Designing a minibinder against the Doc toxin

The starting design is a 65-residue helical minibinder that lies against the bacterial toxin Doc (death on curing protein), mainly through its second helix, with help from its third. All structures and binding outcomes described here are computational estimates, and none has been measured.

Target sequence: MSFTVVILHSAKIHLKDLKSYLTRQFSSATWQATYEQLKQAIRRLETQPYVGSIPEEIETLNLSQYRQVICGMNRIIYEVRDQTVYIHIIVDTRKNLQALLLKNLIQ

Starting design: MEEEEEGLTEEEAYEQKFQYRLAIKYLEQMIKNGKNPEKARKLLKKAKRRYRKAEKAKKRIRESQ

Predicted complex (target, then binder):
């Protein structure tokens, strides 16, 4: 069975920020290689949406509907609902999730 | 008469539910631990309001079957 994958607005912003960072700090070639790896990971979710594990910081909140897959130095946090995979977050694995989510609420 | 201003797309509703569900949990932990509890309670009220708005999004994005 095949799932539809939807990259949510926040994840598109994360990709744009990642592109800018990698191109500036390394090279366009580094970005292209990273983006290809991310596309392959997302494509895999079309057929294997449950391959990801629950992120530890989400599991400690007693939430179990969100999963992640690791892709190089980045992770993809997503939700499976019906036949659709919603991509919520694409960021470096070391980025603090709590700080990311609370930042915009404070304003 | 102003329903147009309150509508969310299916994608927006799932995105907001994710963000505010987690934010609520984090803020509840801050309050329980006594970390900036007055500020955290104010933000918690805001986050709960936004979460409820996302839950009310049009029914075609139902969160369960």
């Amino acid at each position: 069975m095949s799932f539809t994958v939807v990259i949510l607005h926040s994840a598109k912003i994360h990709l744009k920020d990642l592109k800018s960072y990698l191109t500036r700090q390394f090279s366009s070639a580094t970005w292209q290689a990273t983006y290809e790896q991310l596309k392959q990971a997302i494509r895999r979710l079309e057929t294997q949406p449950y391959v990801g594990s629950i992120p530890e910081e989400i599991e400690t909140l007693n939430l179990s509907q969100y999963r992640q897959v690791i892709c190089g130095m980045n992770r993809i946090i997503y939700e499976v609902r019906d036949q659709t995979v919603y991509i919520h977050i694409i960021v470096d694995t070391r980025k603090n999730l709590q700080a990311l989510l609370l930042k915009n609420l404070i304003q | 008469m102003e329903e147009e201003e309150e509508g969310l797309t299916e994608e927006e509703a799932y995105e907001q539910k994710f963000q505010y569900r987690l934010a609520i949990k984090y803020l509840e932990q801050m309050i329980k631990n006594g970390k900036n509890p007055e500020k955290a309670r104010k933000l918690l009220k805001k986050a709960k309001r936004r979460y409820r708005k996302a839950e009310k999004a049009k029914k075609r994005i139902r969160e369960s079957q």

At one end of the second helix, binder Glu11, Tyr14, Glu15 and Phe18 meet the target's strands and the stretch from Leu8 to Ser10. Further along, binder Leu22 sits among target Ile58, Leu63, Tyr66 and Leu101, while the third helix covers target Leu105. Each variant is made from the current lead, which is initially the starting design.

The first variant changes binder Leu27 to His and Ser64 to Glu. Leu27 rests against target Leu102, and Ser64 has no lasting contact. Against the current lead, its predicted binding is judged worse. His27 only grazes target Leu102 and Leu105, and Glu64 makes no steady contact. A polar ring probably suits this leucine surface less well, though the substitutions are not tested separately.

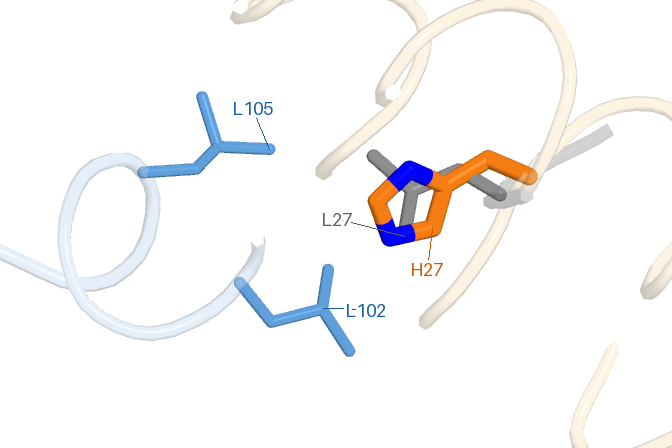
Leu27 to His near target Leu102 and Leu105, with the old side chain gray, the new one orange and target residues blue. Dashes in these pictures mark polar contacts in a single prediction; the description keeps to bonds found in a majority of the models.

Next come Tyr20 to Phe and Lys25 to Gln. Tyr20 lies against target Leu105, and Lys25 against target Leu61 and Leu63. This variant is predicted to bind much worse. No reliable placement on the target emerges, so there are no new contacts to interpret and neither substitution can be singled out.

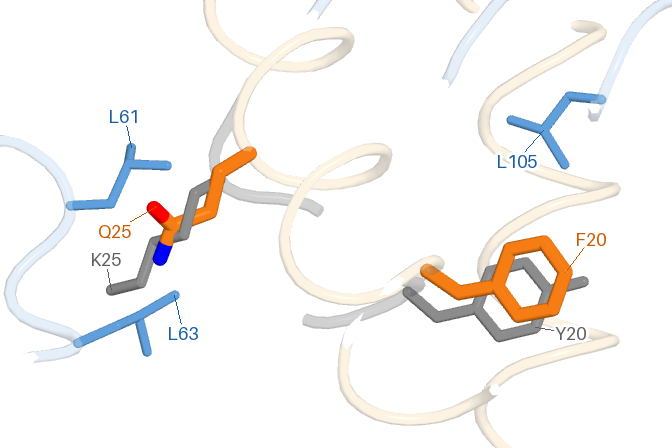
Lys25 to Gln and Tyr20 to Phe, with target Leu61, Leu63 and Leu105.

Glu63 to Thr alters a third-helix residue with no steady target contact. Relative to the current lead, it seems to favor complex formation in the prediction, and it is carried forward. Thr63 also stays clear of the target, but binder Arg50 gains a hydrogen bond to the backbone of target Asn104. The benefit may be indirect, through a shift in the helix or the loss of a negative charge.

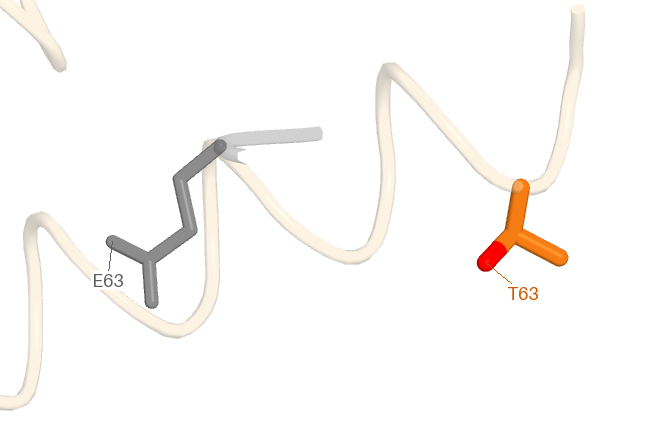
Glu63 to Thr, with the old binder laid onto the new pose and no target residue close enough to draw.

Arg62 to Lys replaces a positive side chain that lies near the likewise positive target Arg81. Computed binding is equivalent, and the lead is unchanged. Lys62 keeps the charge and forms no lasting contact, suggesting that little depends on arginine here.

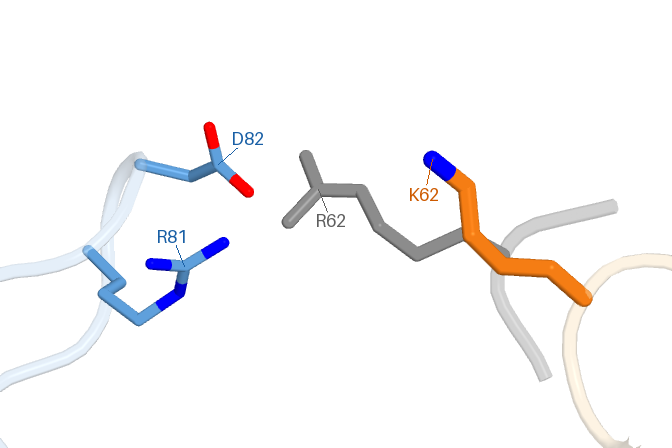
Arg62 to Lys, with target Arg81 and Asp82.

Another variant combines Glu15 to Asp with Lys25 to Gly. Glu15 lies along target Leu8, His9 and Ser10, hydrogen bonding to the backbone of the last two and to the serine side chain. Lys25 covers target Leu61 and Leu63. The variant is expected to bind about as well as the lead and is not kept. Asp15 retains the bonds to Ser10, which may be what matters most. Gly25 hardly reaches Leu61, which binder Leu22 now contacts, and binder Arg21 loses its hydrogen bond to target Tyr66. The tolerance of glycine hints that Tyr20 to Phe was the more damaging half of the earlier pair.

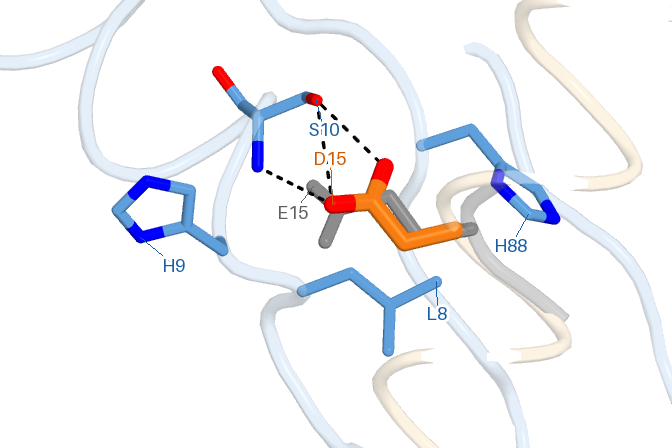
Glu15 to Asp, with target Leu8, His9, Ser10 and His88.

Tyr14 to Leu and Phe18 to Ile exchange two aromatic residues for aliphatic ones. Tyr14 touches target Arg81 and Tyr86, and Phe18 nestles among target Tyr66, Ile77, His88 and Ile89. In the model, the pair seems to disfavor complex formation. Leu14 keeps the same partners, but Ile18 gives up Ile77 and Ile89 while picking up Ile58, and nearby contacts rearrange. The likelier cause is that isoleucine cannot fill the space of the phenyl ring, although this is not isolated.

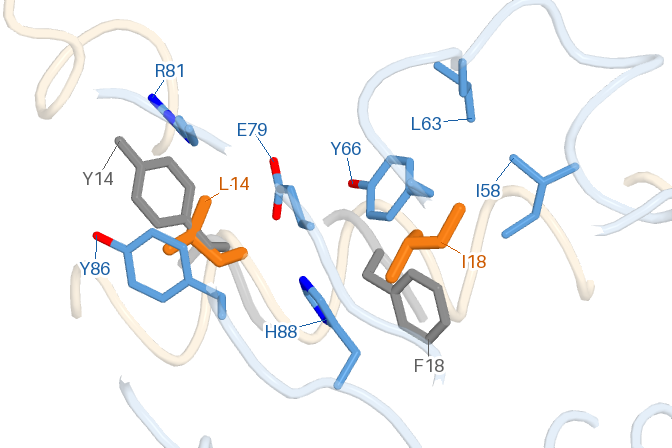
Phe18 to Ile and Tyr14 to Leu, with target residues including Tyr66, Arg81, Tyr86 and His88.

Arg21 to Tyr replaces a residue that touches target Leu63, hydrogen bonds to target Tyr66 and lies near target Arg81. Its predicted binding is judged far worse. Tyr21 still meets Leu63 but lacks the hydrogen bond, and binder Leu22 and Lys25 both lose Leu63. Since that bond was lost earlier without penalty, the rigid ring disturbing its neighbors is the more plausible explanation.

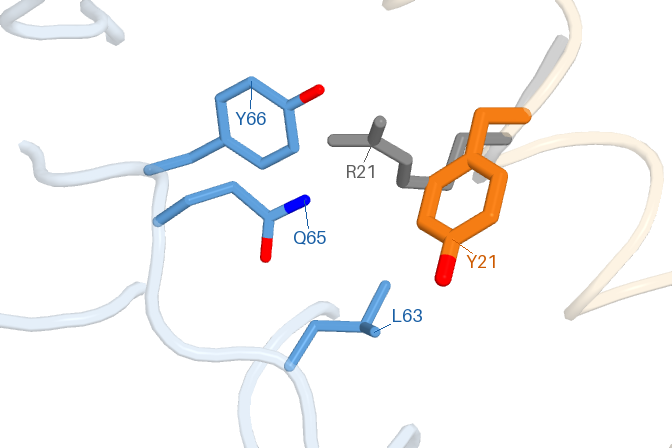
Arg21 to Tyr, with target Leu63, Gln65 and Tyr66.

Glu15 to Leu puts a hydrocarbon in place of the carboxylate bonded to target His9 and Ser10. The variant is predicted to bind much worse. Leu15 only skims target Leu8, His9, Ser10 and His88 and makes none of those bonds. Together with the aspartate variant, this suggests that the site needs a hydrogen bond acceptor more than a particular chain length.

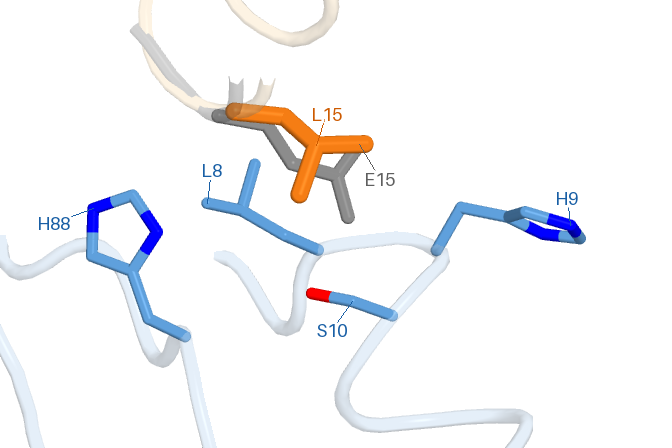
Glu15 to Leu, with target Leu8, His9, Ser10 and His88.

Lys17 to Ile removes a positive charge close to target Arg81. The model suggests that this favors complex formation, and the variant becomes the current lead. Ile17 merely brushes target Tyr66, so relief of charge repulsion is a likelier reason than new packing.

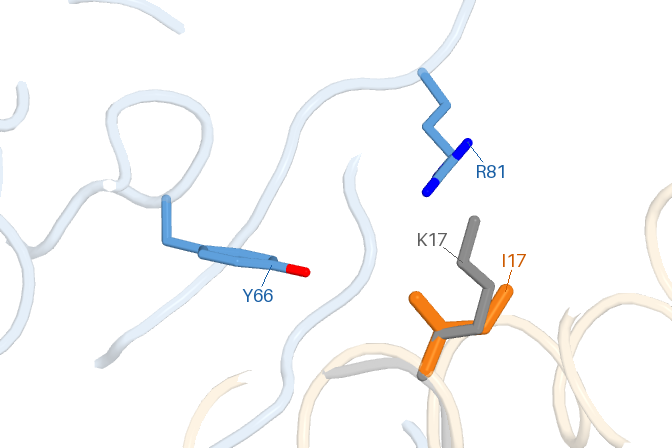
Lys17 to Ile, with target Tyr66 and Arg81.

Lys25 to Ile places a branched side chain where lysine spans target Leu61 and Leu63. Computed binding is equivalent, so the lead stays. Ile25 touches only Leu61. Binder Gln19 gains a hydrogen bond to target Ser10, while binder Arg21 and Leu22 lose their contacts with target Tyr66. Position 25 appears fairly tolerant.

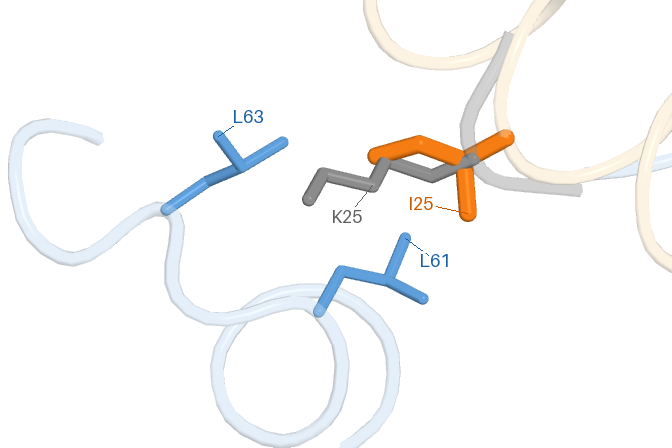
Lys25 to Ile, with target Leu61 and Leu63.

Met30 to Trp enlarges a residue that just reaches target Gln98 and Leu102. This variant is expected to bind about the same and is not adopted. Trp30 makes fuller contact with Leu102, but extra surface at this edge apparently adds little.

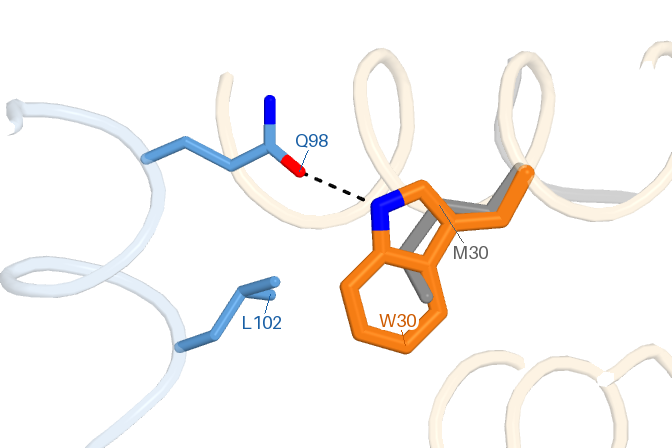
Met30 to Trp, with target Gln98 and Leu102.

Tyr14 to Ile is paired with Lys58 to Met. Tyr14 lies against target Arg81 and Tyr86, and Lys58 holds a positive charge near that same arginine. Together they seem to favor complex formation in the prediction, and both enter the lead. Ile14 keeps the tyrosine's partners, and the neutral Met58 lightly touches Arg81. Reduced repulsion would echo the result at position 17, but either substitution could be responsible.

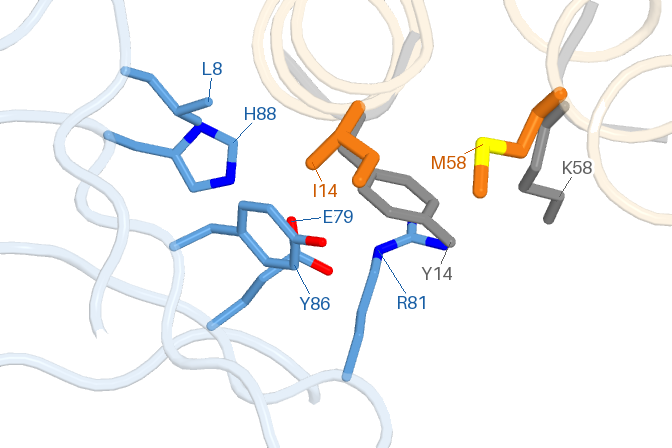
Tyr14 to Ile and Lys58 to Met, with target residues including Glu79, Arg81 and Tyr86.

Gln29 to Trp and Ala47 to Phe add bulk where Gln29 now touches target Leu61 and Ala47 touches target Leu105. Predicted binding is judged worse. Trp29 has no lasting contact, while Phe47 reaches target Leu102 and Leu105. Despite some new contacts nearby, binder Leu43 and Lys46 lose their packing against Leu105, and binder Tyr26 loses Leu61. The phenyl ring may wedge a close fit apart, though the tryptophan could also contribute.

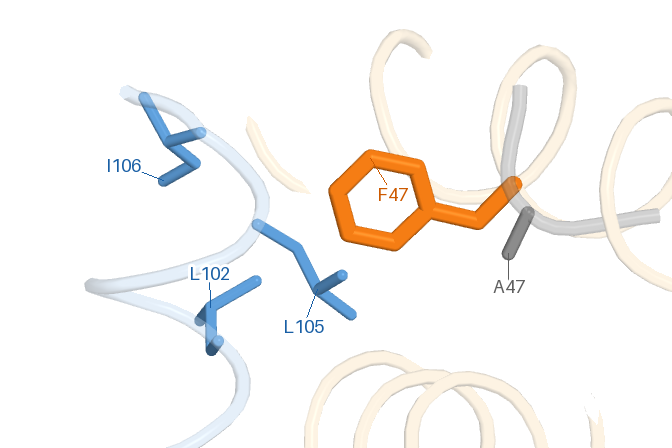
Ala47 to Phe, with target Leu102, Leu105 and Ile106.

Ile17 to Glu introduces a negative charge where isoleucine grazes target Tyr66 and Arg81. The variant is predicted to bind about the same, and Ile17 stays. Glu17 forms a salt bridge with Arg81 for no clear gain, so avoiding a positive charge here seems to matter more than supplying a negative one.

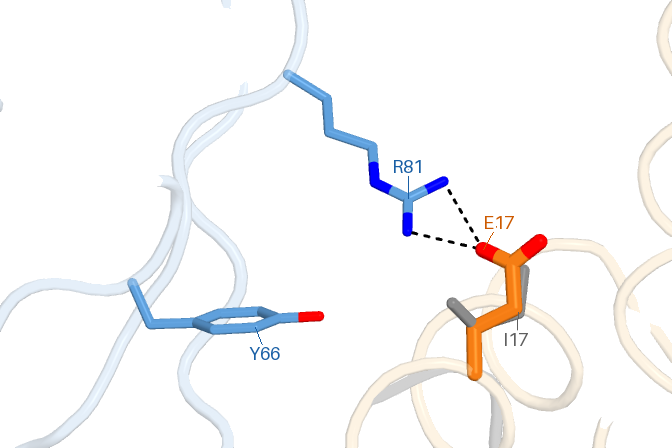
Ile17 to Glu, with target Tyr66 and Arg81.

Met1 to Ser changes the binder's first residue, which has no steady target contact. In the model it leaves complex formation unaffected, and it is not kept. Ser1 is likewise outside the interface.

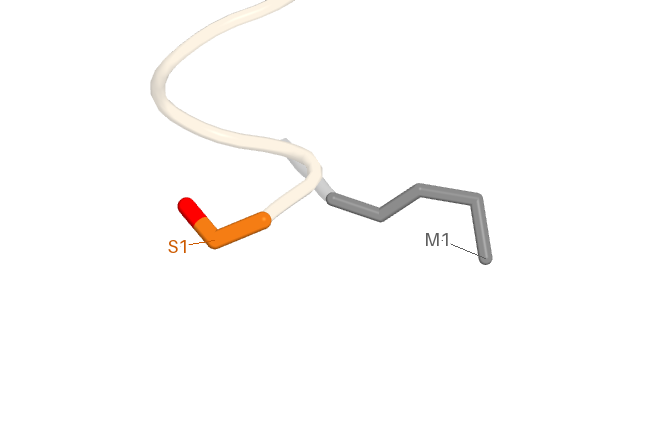
Met1 to Ser, with no target residue near enough to draw.

A further variant makes Glu11 to Leu and Leu22 to His. Glu11 rests on target Val6 and Leu8, and Leu22 sits among target Ile58, Leu63, Tyr66 and Leu101. Its computed binding is judged far worse. Leu11 adds target Tyr86 and His22 keeps all the leucine's neighbors, so lost contacts do not explain the result. Burying a polar imidazole in a hydrophobic pocket is the probable cost, though the pair is not separated.

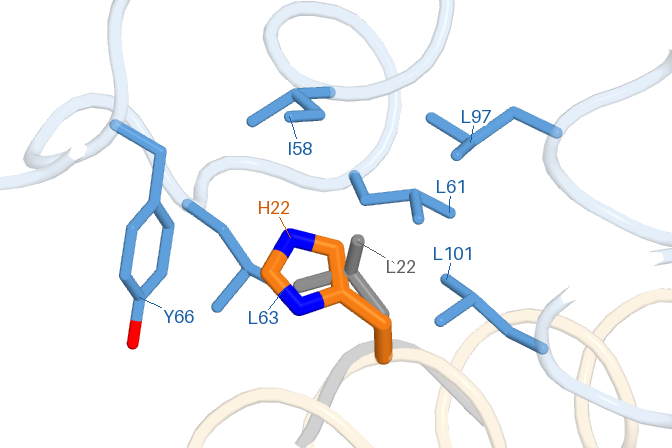
Leu22 to His, with target residues including Ile58, Leu63, Tyr66 and Leu101.

Arg62 to Glu reverses the charge of a residue that, in the current lead, lies near target Arg81 and forms a salt bridge with target Asp82. The variant is expected to bind about the same, and Arg62 stays. Glu62 only grazes Arg81. With both charges close by on the target, the lost attraction and lost repulsion may cancel.

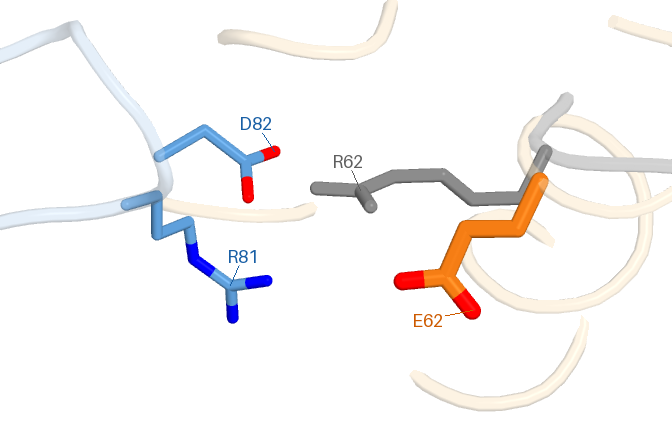
Arg62 to Glu, with target Arg81 and Asp82.

Ile17 to Lys is combined with Arg62 to Asn. Ile17 brushes target Tyr66 and Arg81, and Arg62 lies near Arg81 while pairing with target Asp82. Relative to the current lead, the pair seems to disfavor the modelled complex and is not kept. Lys17 again puts a positive charge beside Arg81, Asn62 hardly touches that arginine, and binder Arg21 loses its bond to Tyr66. Because position 62 tolerates other substitutions and removing Lys17 helped, the restored lysine is the likelier cause.

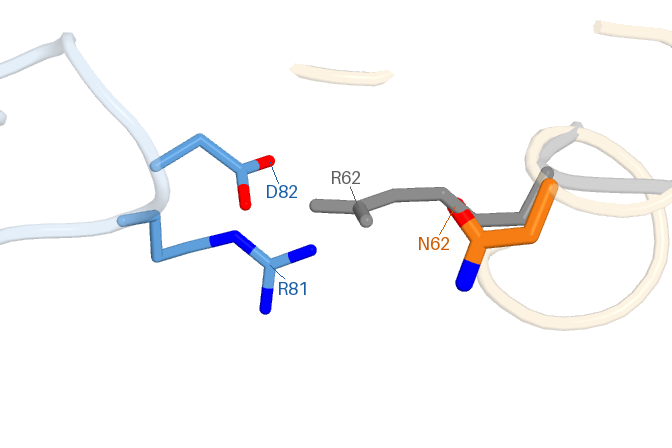
Arg62 to Asn, with target Arg81 and Asp82.

The best design overall carries Tyr14 to Ile, Lys17 to Ile, Lys58 to Met and Glu63 to Thr. It is predicted to bind far better than the starting design, with a confidently modelled interface.

Final design: MEEEEEGLTEEEAIEQIFQYRLAIKYLEQMIKNGKNPEKARKLLKKAKRRYRKAEKAMKRIRTSQ

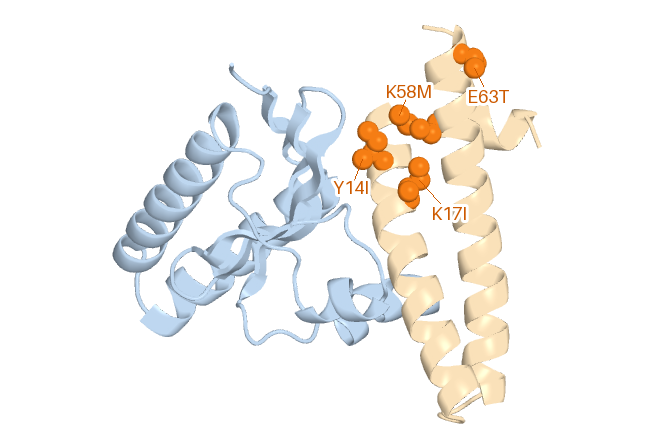
The final complex, with the target pale blue, the binder pale orange and the side chains that differ from the start as orange spheres.

The predictions favor a binder that keeps a hydrophobic center, with an aromatic ring at position 18 against target Tyr66, Ile77, His88 and Ile89, and a leucine at position 22 in the adjoining pocket. They also favor keeping Tyr20, Leu27 and a small residue at position 47 against target Leu102 and Leu105, although the evidence for all these positions comes from paired substitutions. Single substitutions support a carboxylate at binder position 15 for the hydrogen bonds around target Ser10, and the flexible arginine over tyrosine at position 21.

Near target Arg81, the predictions favor a neutral or acidic residue at binder position 17 and possibly a neutral one at 58. Position 14 does not need an aromatic ring, positions 25, 30 and 62 allow some variety, and threonine is preferred to glutamate at 63 for reasons that remain unclear. The things to avoid are added positive charge beside Arg81, a hydrophobic residue facing Ser10, polar rings on the hydrophobic surfaces and extra bulk where the third helix meets Leu105.